# A nanobody against Serratia H-NS/StpA-binding protein 2

The target, H-NS/StpA-binding protein 2 from Serratia: MTTTLEYLMTFRKCSSLDSLEKVYDKLHYSIDNDTEMGNMYRAADHRRAELVSGKLFDLGKIPKTLWARVL

The starting nanobody (VHH): QVQLVESGGGLVQAGGSLRLSCAASGSKRPFPIMGWYRQAPGKQRELVAAITLSGDTKYGDFVKGRFTISRGNAKNTVYLQMNSLSVEDTAVYYCAASERFSSRGGFDYWGQGTQVTVSS

This is the structural model for those sequences.
Amino acid sequence: MTTTLEYLMTFRKCSSLDSLEKVYDKLHYSIDNDTEMGNMYRAADHRRAELVSGKLFDLGKIPKTLWARVL
Amino acid sequence: QVQLVESGGGLVQAGGSLRLSCAASGSKRPFPIMGWYRQAPGKQRELVAAITLSGDTKYGDFVKGRFTISRGNAKNTVYLQMNSLSVEDTAVYYCAASERFSSRGGFDYWGQGTQVTVSS
């Protein structure tokens, strides 16, 4: 079972939103398990927020104000 | 090719509830952001609610806890549960989706809108 943290570490190899979205697309089509897909979605959103803000956050520690800014 | 189709609008008495649905088709993968906007005649379009794939949300200030946005299990559908409706909520409600996060916001795709009319 691939965890959210493991997916985040994969996405952290990406330094741009464009490269992140390419990795996301590949993973989306390769995962066949709802729990792992949910883990991947959480990690992808986390990394998208990191890339937009230019800051790193531990899982679950992205401030609500950052979400309001990117939404 | 991408289409967003709203449903669930209609006429409702003040104090009542409606649930709006939006289905995305023609996209190859779930949108990172989906949301709802509304526009009353003579007014600017305003954000009602937005949601990410992982469930983080934003609501317009006028919502005041009355509305809830959610996504379906397959993530290609977004819902808006509207409770405690008043005549000020009368508007065309638009579904919107974005293929990417942006520090400035904005949505790439828009639905045709569904009318919500609240009578007193």
């Amino acid at each position: 079972m691939t965890t959210t943290l493991e997916y985040l570490m994969t996405f952290r190899k990406c330094s741009s939103l464009d490269s992140l979205e390419k990795v996301y697309d590949k993973l989306h089509y390769s995962i066949d398990n709802d729990t792992e897909m949910g883990n991947m979605y959480r990690a992808a959103d986390h990394r998208r927020a990191e890339l937009v803000s230019g800051k790193l956050f531990d899982l679950g520690k992205i401030p609500k104000t950052l979400w309001a800014r990117v939404l | 090719q991408v289409q967003l189709v709203e449903s669930g609008g209609g006429l409702v008495q003040a104090g009542g509830s409606l649930r709006l649905s939006c289905a995305a088709s023609g996209s190859k993968r779930p949108f990172p952001i989906m949301g709802w906007y509304r526009q009353a005649p003579g007014k600017q379009r305003e954000l009602v609610a937005a949601i990410t794939l992982s469930g983080d949300t934003k609501y317009g200030d006028f919502v005041k806890g009355r509305f809830t946005i959610s996504r379906g299990n397959a993530k290609n559908t977004v819902y808006l549960q509207m409770n405690s409706l008043s005549v000020e909520d009368t508007a065309v409600y638009y579904c919107a989706a974005s293929e990417r996060f942006s520090s400035r916001g904005g949505f790439d795709y828009w639905g045709q809108g569904t009318q919500v009319t609240v009578s007193s």

The site is mostly helical. The nanobody's CDR1 lies against target Tyr24, Asp25 and His28. CDR2 covers target Tyr41, Asp45, Trp67 and the terminal Leu71, while CDR3 reaches target Asp18, Arg48 and Val70.

Numbering is sequential along each chain, with no antibody scheme, and residues belong to the nanobody unless marked as the target's. Each mutant is compared with the reference, the best design so far. Binding has not been measured, and every structure and effect here comes from prediction.

## Leu53 to Val

Q: What happens when Leu53 in CDR2 is shortened to Val?

A: The mutant ranks better and becomes the reference. Val53 gives up target Tyr24 but keeps the contact with target Tyr41 and the backbone hydrogen bond to target Asp45. Neighboring Ser54 now also touches that Tyr41, suggesting that the loop settles more snugly.

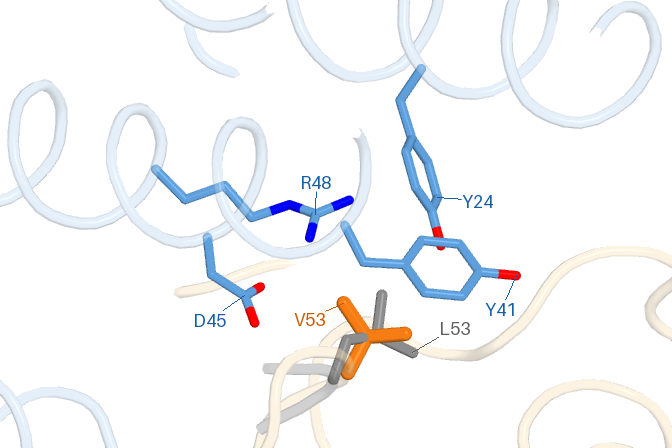
Leu53 to Val, with the old side chain gray, the new one orange, and target Tyr24, Tyr41 and Asp45 blue. Dashes in these pictures mark polar contacts in a single prediction; the text goes by what most predictions agree on, which may be fewer bonds.

## Arg29 to Tyr

Q: How does Tyr fare in place of Arg29 in CDR1?

A: Predicted affinity is much lower. Arg29 forms salt bridges with target Glu21 and Asp25 and lies against target Tyr24 and His28. The mutant cannot be placed reliably, so a poor fit of the rigid ring is only a guess.

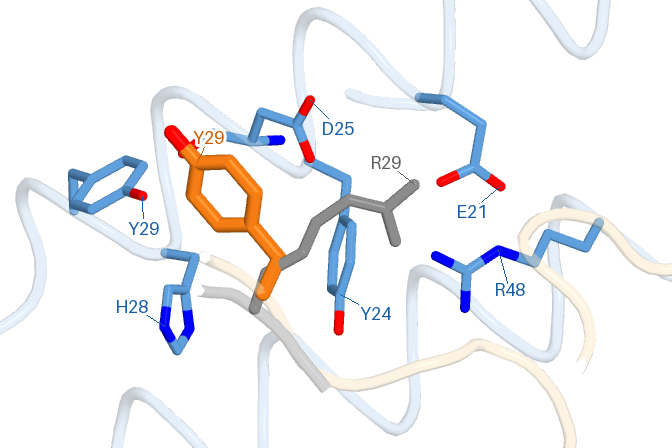
Arg29 to Tyr, overlaid on the reference pose, with target Glu21, Tyr24, Asp25 and His28.

## Gly105 to Leu

Q: What follows from changing Gly105 in CDR3 to Leu?

A: This is computed to be unfavorable. Gly105 only grazes target Arg69 and Val70, and Leu finds no lasting partner. Among other shifts, Phe101 trades target Asp45 and Ala49 for Leu71, so the added bulk may disturb CDR3.

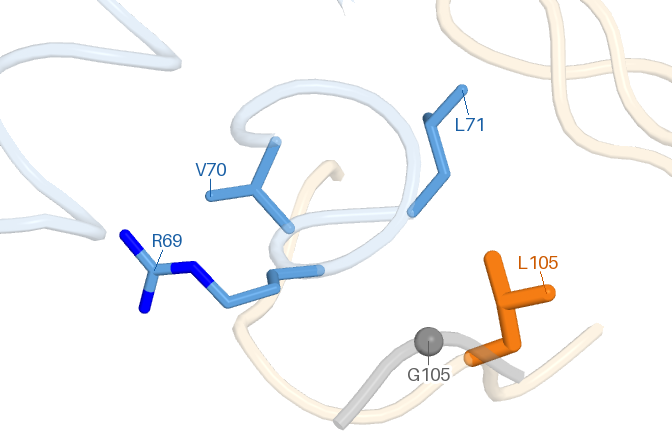
Gly105 to Leu, with target Arg69, Val70 and Leu71.

## Val53 to Thr

Q: What if Val53 becomes Thr, similar in shape but polar?

A: It ranks worse. Thr adds a hydrogen bond to target Asp45, but Ser54 loses touch with target Tyr41. The new bond may not repay the cost of stripping water from the hydroxyl.

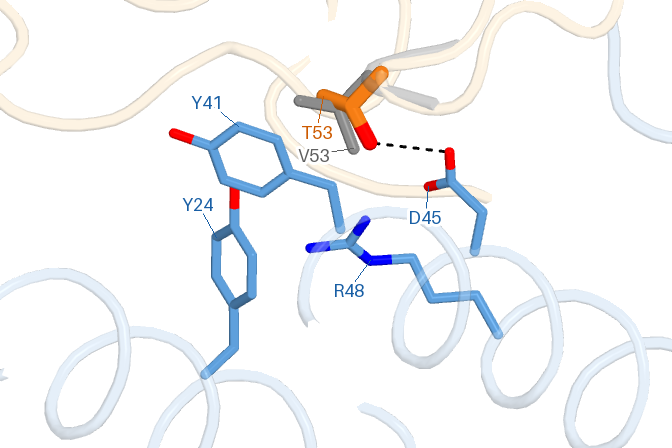
Val53 to Thr, with target Tyr41 and Asp45.

## Lys58 to Leu

Q: What does replacing Lys58 in CDR2 with Leu do?

A: It brings a large predicted loss. Leu still rests against target Ala68 and Leu71 but cannot make lysine's hydrogen bond to the backbone of that Ala68. Asp56 also loses its bond to target Trp67 and sits near the like-charged target Asp45.

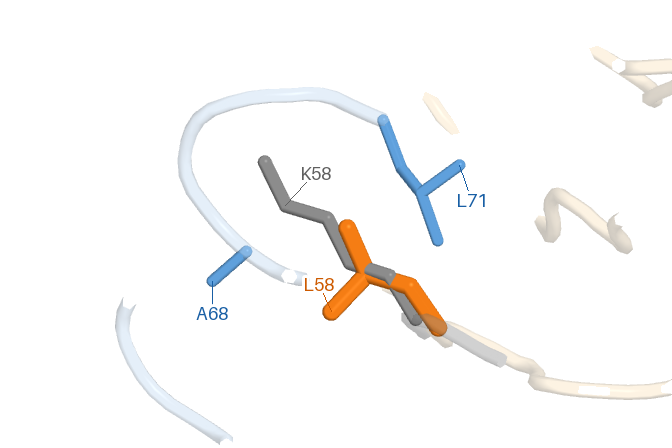
Lys58 to Leu, with target Ala68 and Leu71.

## Glu99 to His

Q: How does His compare with Glu99 in CDR3?

A: Predicted affinity is lower. Either residue merely brushes target Glu21, so the contacts do not explain the result.

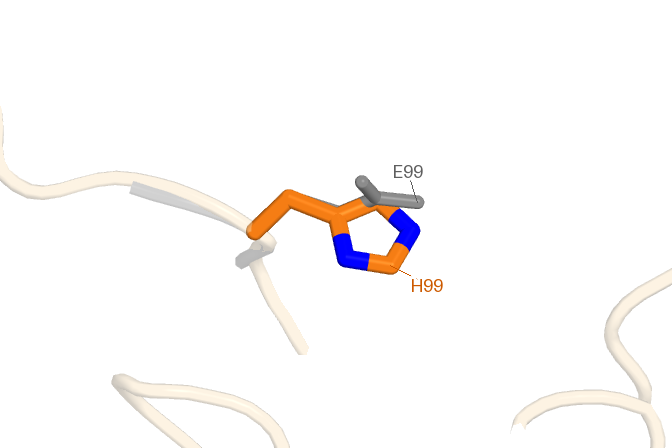
Glu99 to His, with no target residue near enough to draw.

## Arg100 to His

Q: What happens with His in place of Arg100 in CDR3?

A: The change is predicted to be strongly deleterious. The salt bridge to target Asp18 disappears, probably because His is shorter and mostly uncharged. The hydrogen bond from Asp56 to target Trp67 goes too.

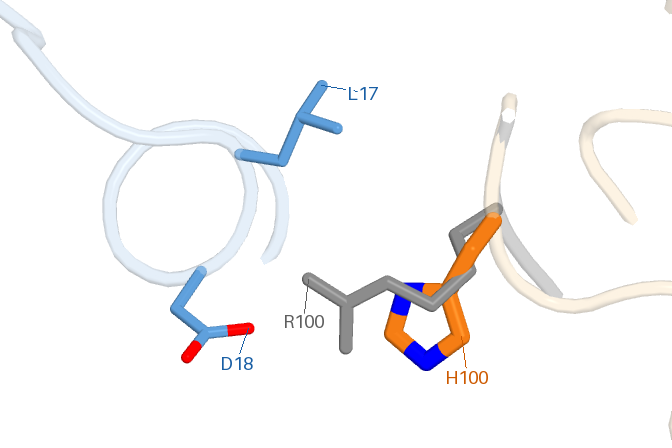
Arg100 to His, with target Leu17 and Asp18.

## Arg29 to Lys

Q: What if Arg29 becomes Lys, keeping its charge?

A: The mutant ranks worse. Lys retains the salt bridge to target Asp25 and the contacts with target Tyr24 and His28, but lacks the bridge to target Glu21. Positive charge alone does not seem to decide what suits this position.

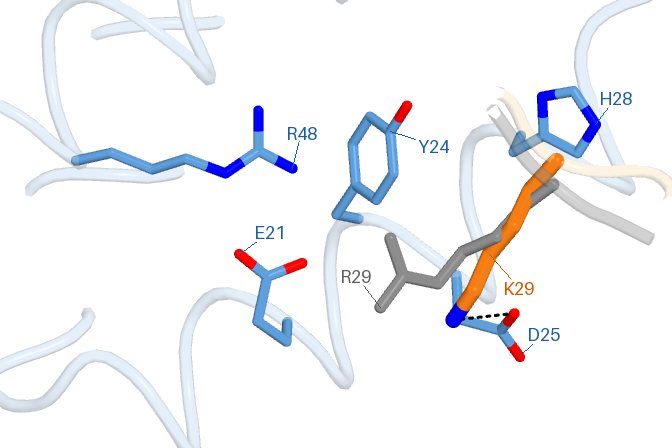
Arg29 to Lys, with target Glu21, Tyr24, Asp25 and His28.

## Lys58 to Met

Q: How does Met, also long and unbranched, compare with Lys58?

A: Predicted affinity is far lower. Like Leu, Met touches target Ala68 and Leu71 without the backbone hydrogen bond, and Asp56 again loses its bond to target Trp67 and lies near target Asp45. Together, the two mutants suggest that lysine's charged amine matters.

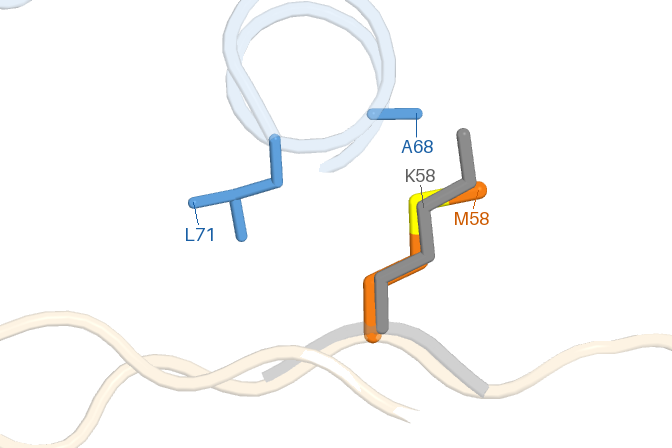
Lys58 to Met, with target Ala68 and Leu71.

## Ser54 to Asn

Q: What comes of changing Ser54 in CDR2 to Asn?

A: The result is a large predicted loss. Ser54 nestles against target Tyr41 and Arg42 and bonds to target Asp45 through both backbone and hydroxyl. Asn may be too big for this niche, though the mutant's pose is too uncertain to tell.

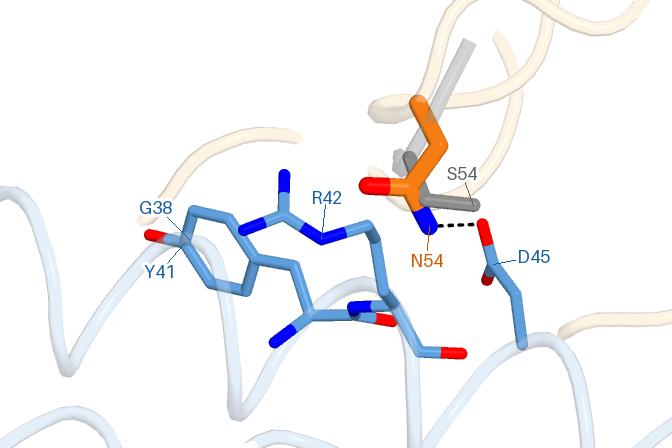
Ser54 to Asn, with target Gly38, Tyr41, Arg42 and Asp45.

## Arg29 to Phe

Q: What does Phe do in place of Arg29?

A: It ranks far worse. As with Tyr, no dependable pose emerges. Since both rings fare badly, aromatic bulk beside target Tyr24 and His28 is a likelier cause than tyrosine's hydroxyl.

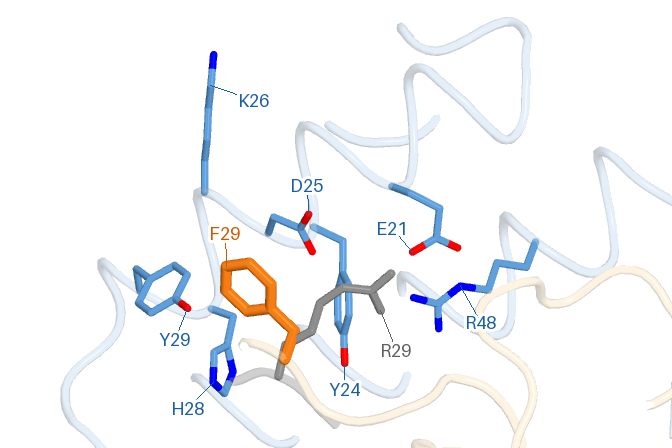
Arg29 to Phe, overlaid on the reference pose, with target Tyr24, Asp25 and His28.

## Val53 to Ile

Q: What if Val53 grows by one carbon, to Ile?

A: This is computed to be highly unfavorable. Ile reaches target Tyr24, but Ser54 parts from target Tyr41 and Phe101 from target Asp45. The extra carbon may prop the interface open.

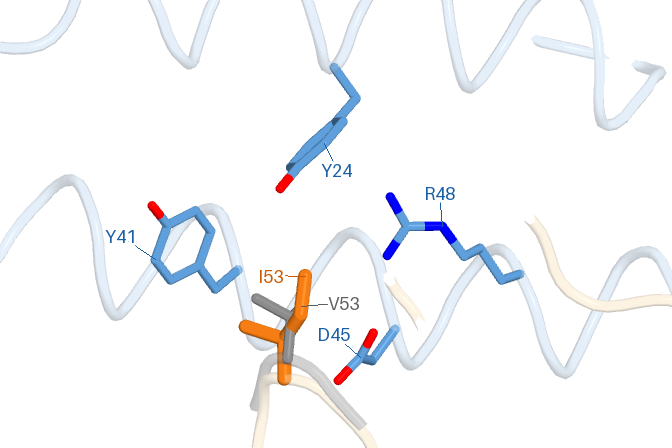
Val53 to Ile, with target Tyr24, Tyr41 and Asp45.

## Asp56 to Asn

Q: What happens when Asp56 in CDR2 becomes Asn?

A: Predicted affinity is higher, and this mutant is the new reference. Asn stays against target Trp67, although the hydrogen bond between them is absent in this model. The gain plausibly comes from removing a negative charge in the vicinity of target Asp45.

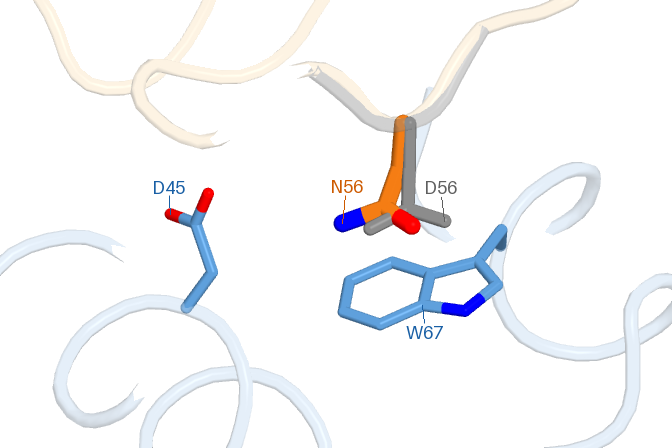
Asp56 to Asn, with target Asp45 and Trp67.

## Thr52 to Asp

Q: How does Asp fare in place of Thr52 in CDR2?

A: It is predicted to be severely deleterious. Thr52 hydrogen-bonds to target Asp45 and touches target Trp67 and Leu71. The mutant has no trustworthy pose, but a carboxylate would probably repel that aspartate and suit the nonpolar neighbors poorly.

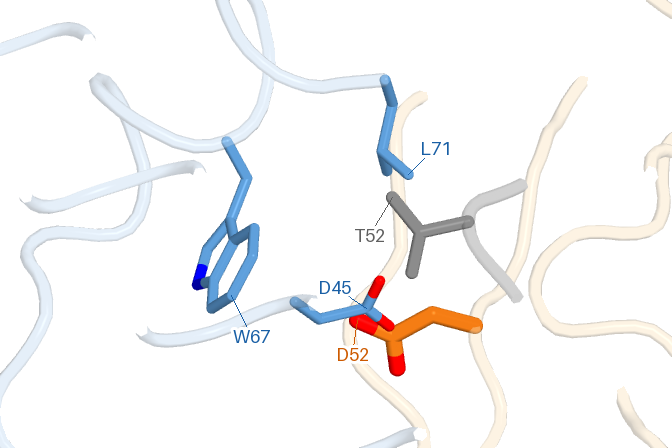
Thr52 to Asp, with target Asp45, Trp67 and Leu71.

## Val53 to Asn

Q: What is the effect of changing Val53 to Asn?

A: A predicted loss follows. Asn gains a hydrogen bond to target Tyr24, while Ser54 and framework Asn73 both lose contact with target Tyr41. As with Thr, an extra polar bond seems a poor exchange for close packing.

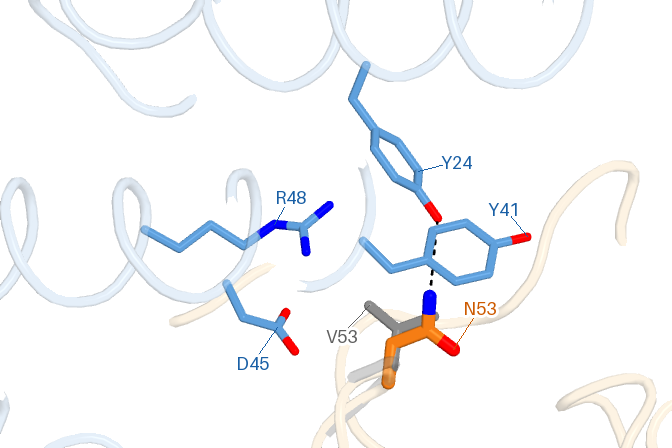
Val53 to Asn, with target Tyr24, Tyr41 and Asp45.

## Val53 to Leu

Q: With Asn56 present, what if Val53 returns to Leu?

A: The mutant ranks worse. Leu regains target Tyr24 and Asn56 bonds to target Trp67, but Pro30 and Ser54 come away from target Tyr41. Every alternative to Val lacks that Ser54 contact, which points to the importance of the fit around this tyrosine.

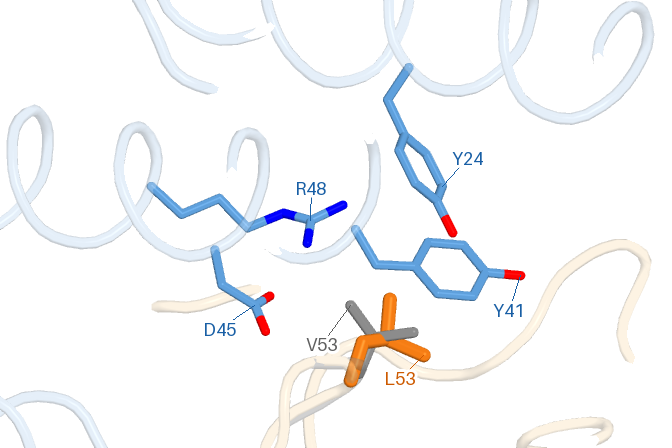
Val53 to Leu, with target Tyr24, Tyr41 and Asp45.

## Phe101 to Ile

Q: How does Ile compare with Phe101 in CDR3?

A: The change is predicted to be beneficial and joins the reference. Ile keeps target Arg48, Trp67 and Val70, and exchanges target Asp45 and Ala49 for Leu17 and Val52. Its branched chain may fit this largely nonpolar pocket better. Thr52 also gains packing against target Asp45, and Lys58 adds a hydrogen bond to the backbone of target Leu71.

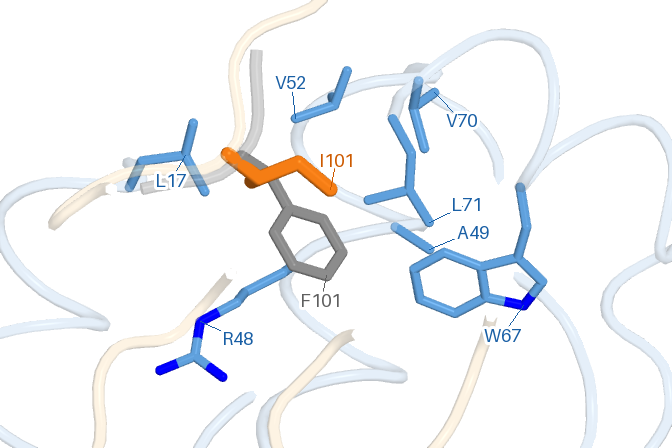
Phe101 to Ile, with target Leu17, Arg48, Val52, Trp67 and Val70.

## Arg29 to Ser

Q: What happens when Arg29 is shortened to Ser?

A: The change is predicted to be about neutral, and the reference keeps Arg. Ser still touches target Tyr24 and His28, and a hydrogen bond replaces the salt bridge to target Asp25. In this reference Arg29 has no bridge to target Glu21 to lose, which may explain why Ser is tolerated although Lys ranks worse in the earlier comparison.

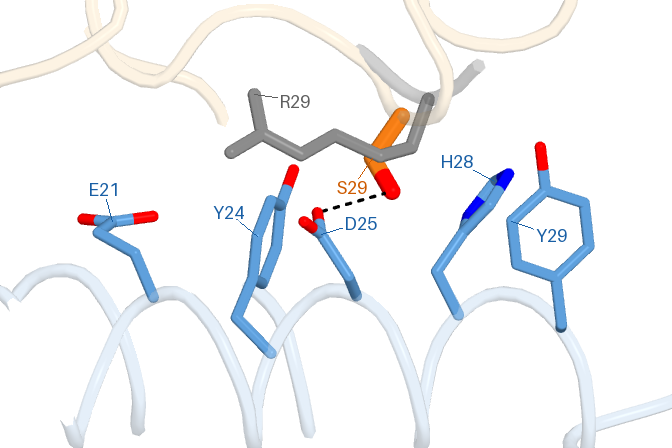
Arg29 to Ser, with target Tyr24, Asp25 and His28.

## Leu53 to Val, Asp56 to Asn and Phe101 to Ile together

The best design carries these three changes, ranks far better than the start, and has a confidently predicted interface.

Its sequence: QVQLVESGGGLVQAGGSLRLSCAASGSKRPFPIMGWYRQAPGKQRELVAAITVSGNTKYGDFVKGRFTISRGNAKNTVYLQMNSLSVEDTAVYYCAASERISSRGGFDYWGQGTQVTVSS

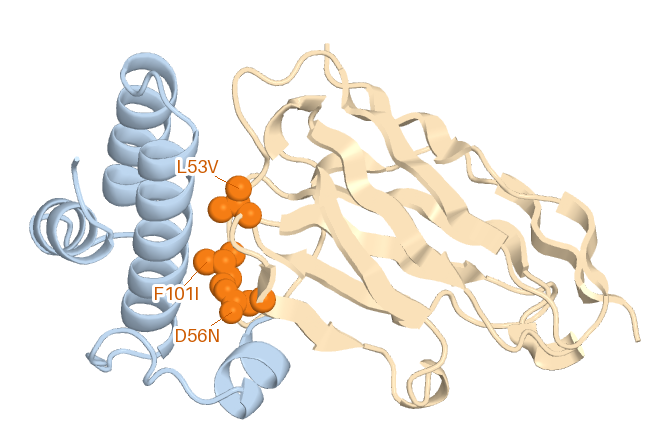
The final complex, with the target pale blue, the nanobody pale orange and the changed side chains as orange spheres.

## What this target wants from a binder

The predictions favor a compact CDR2 around target Asp45 and Tyr41. Thr52 and Ser54 supply small hydroxyl side chains that bond to the aspartate, and Val53 outranks both larger and more polar alternatives. Beside target Trp67, neutral Asn56 is preferred to Asp.

Two long, positive side chains are also favored: Lys58 for the backbone of target Ala68 and Leu71, and Arg100 for target Asp18. Position 101 does better with aliphatic Ile than with Phe in the pocket lined by target Leu17, Val52, Trp67 and Val70. Position 29 accepts Arg or Ser as a partner for target Asp25.

The predictions argue against aromatic rings or Lys at 29, an acid at 52, extra bulk at 53, 54 or 105, His at 99, and losing the charge at 58 or 100. They do not reward an added hydrogen bond at 53 when packing around target Tyr41 suffers.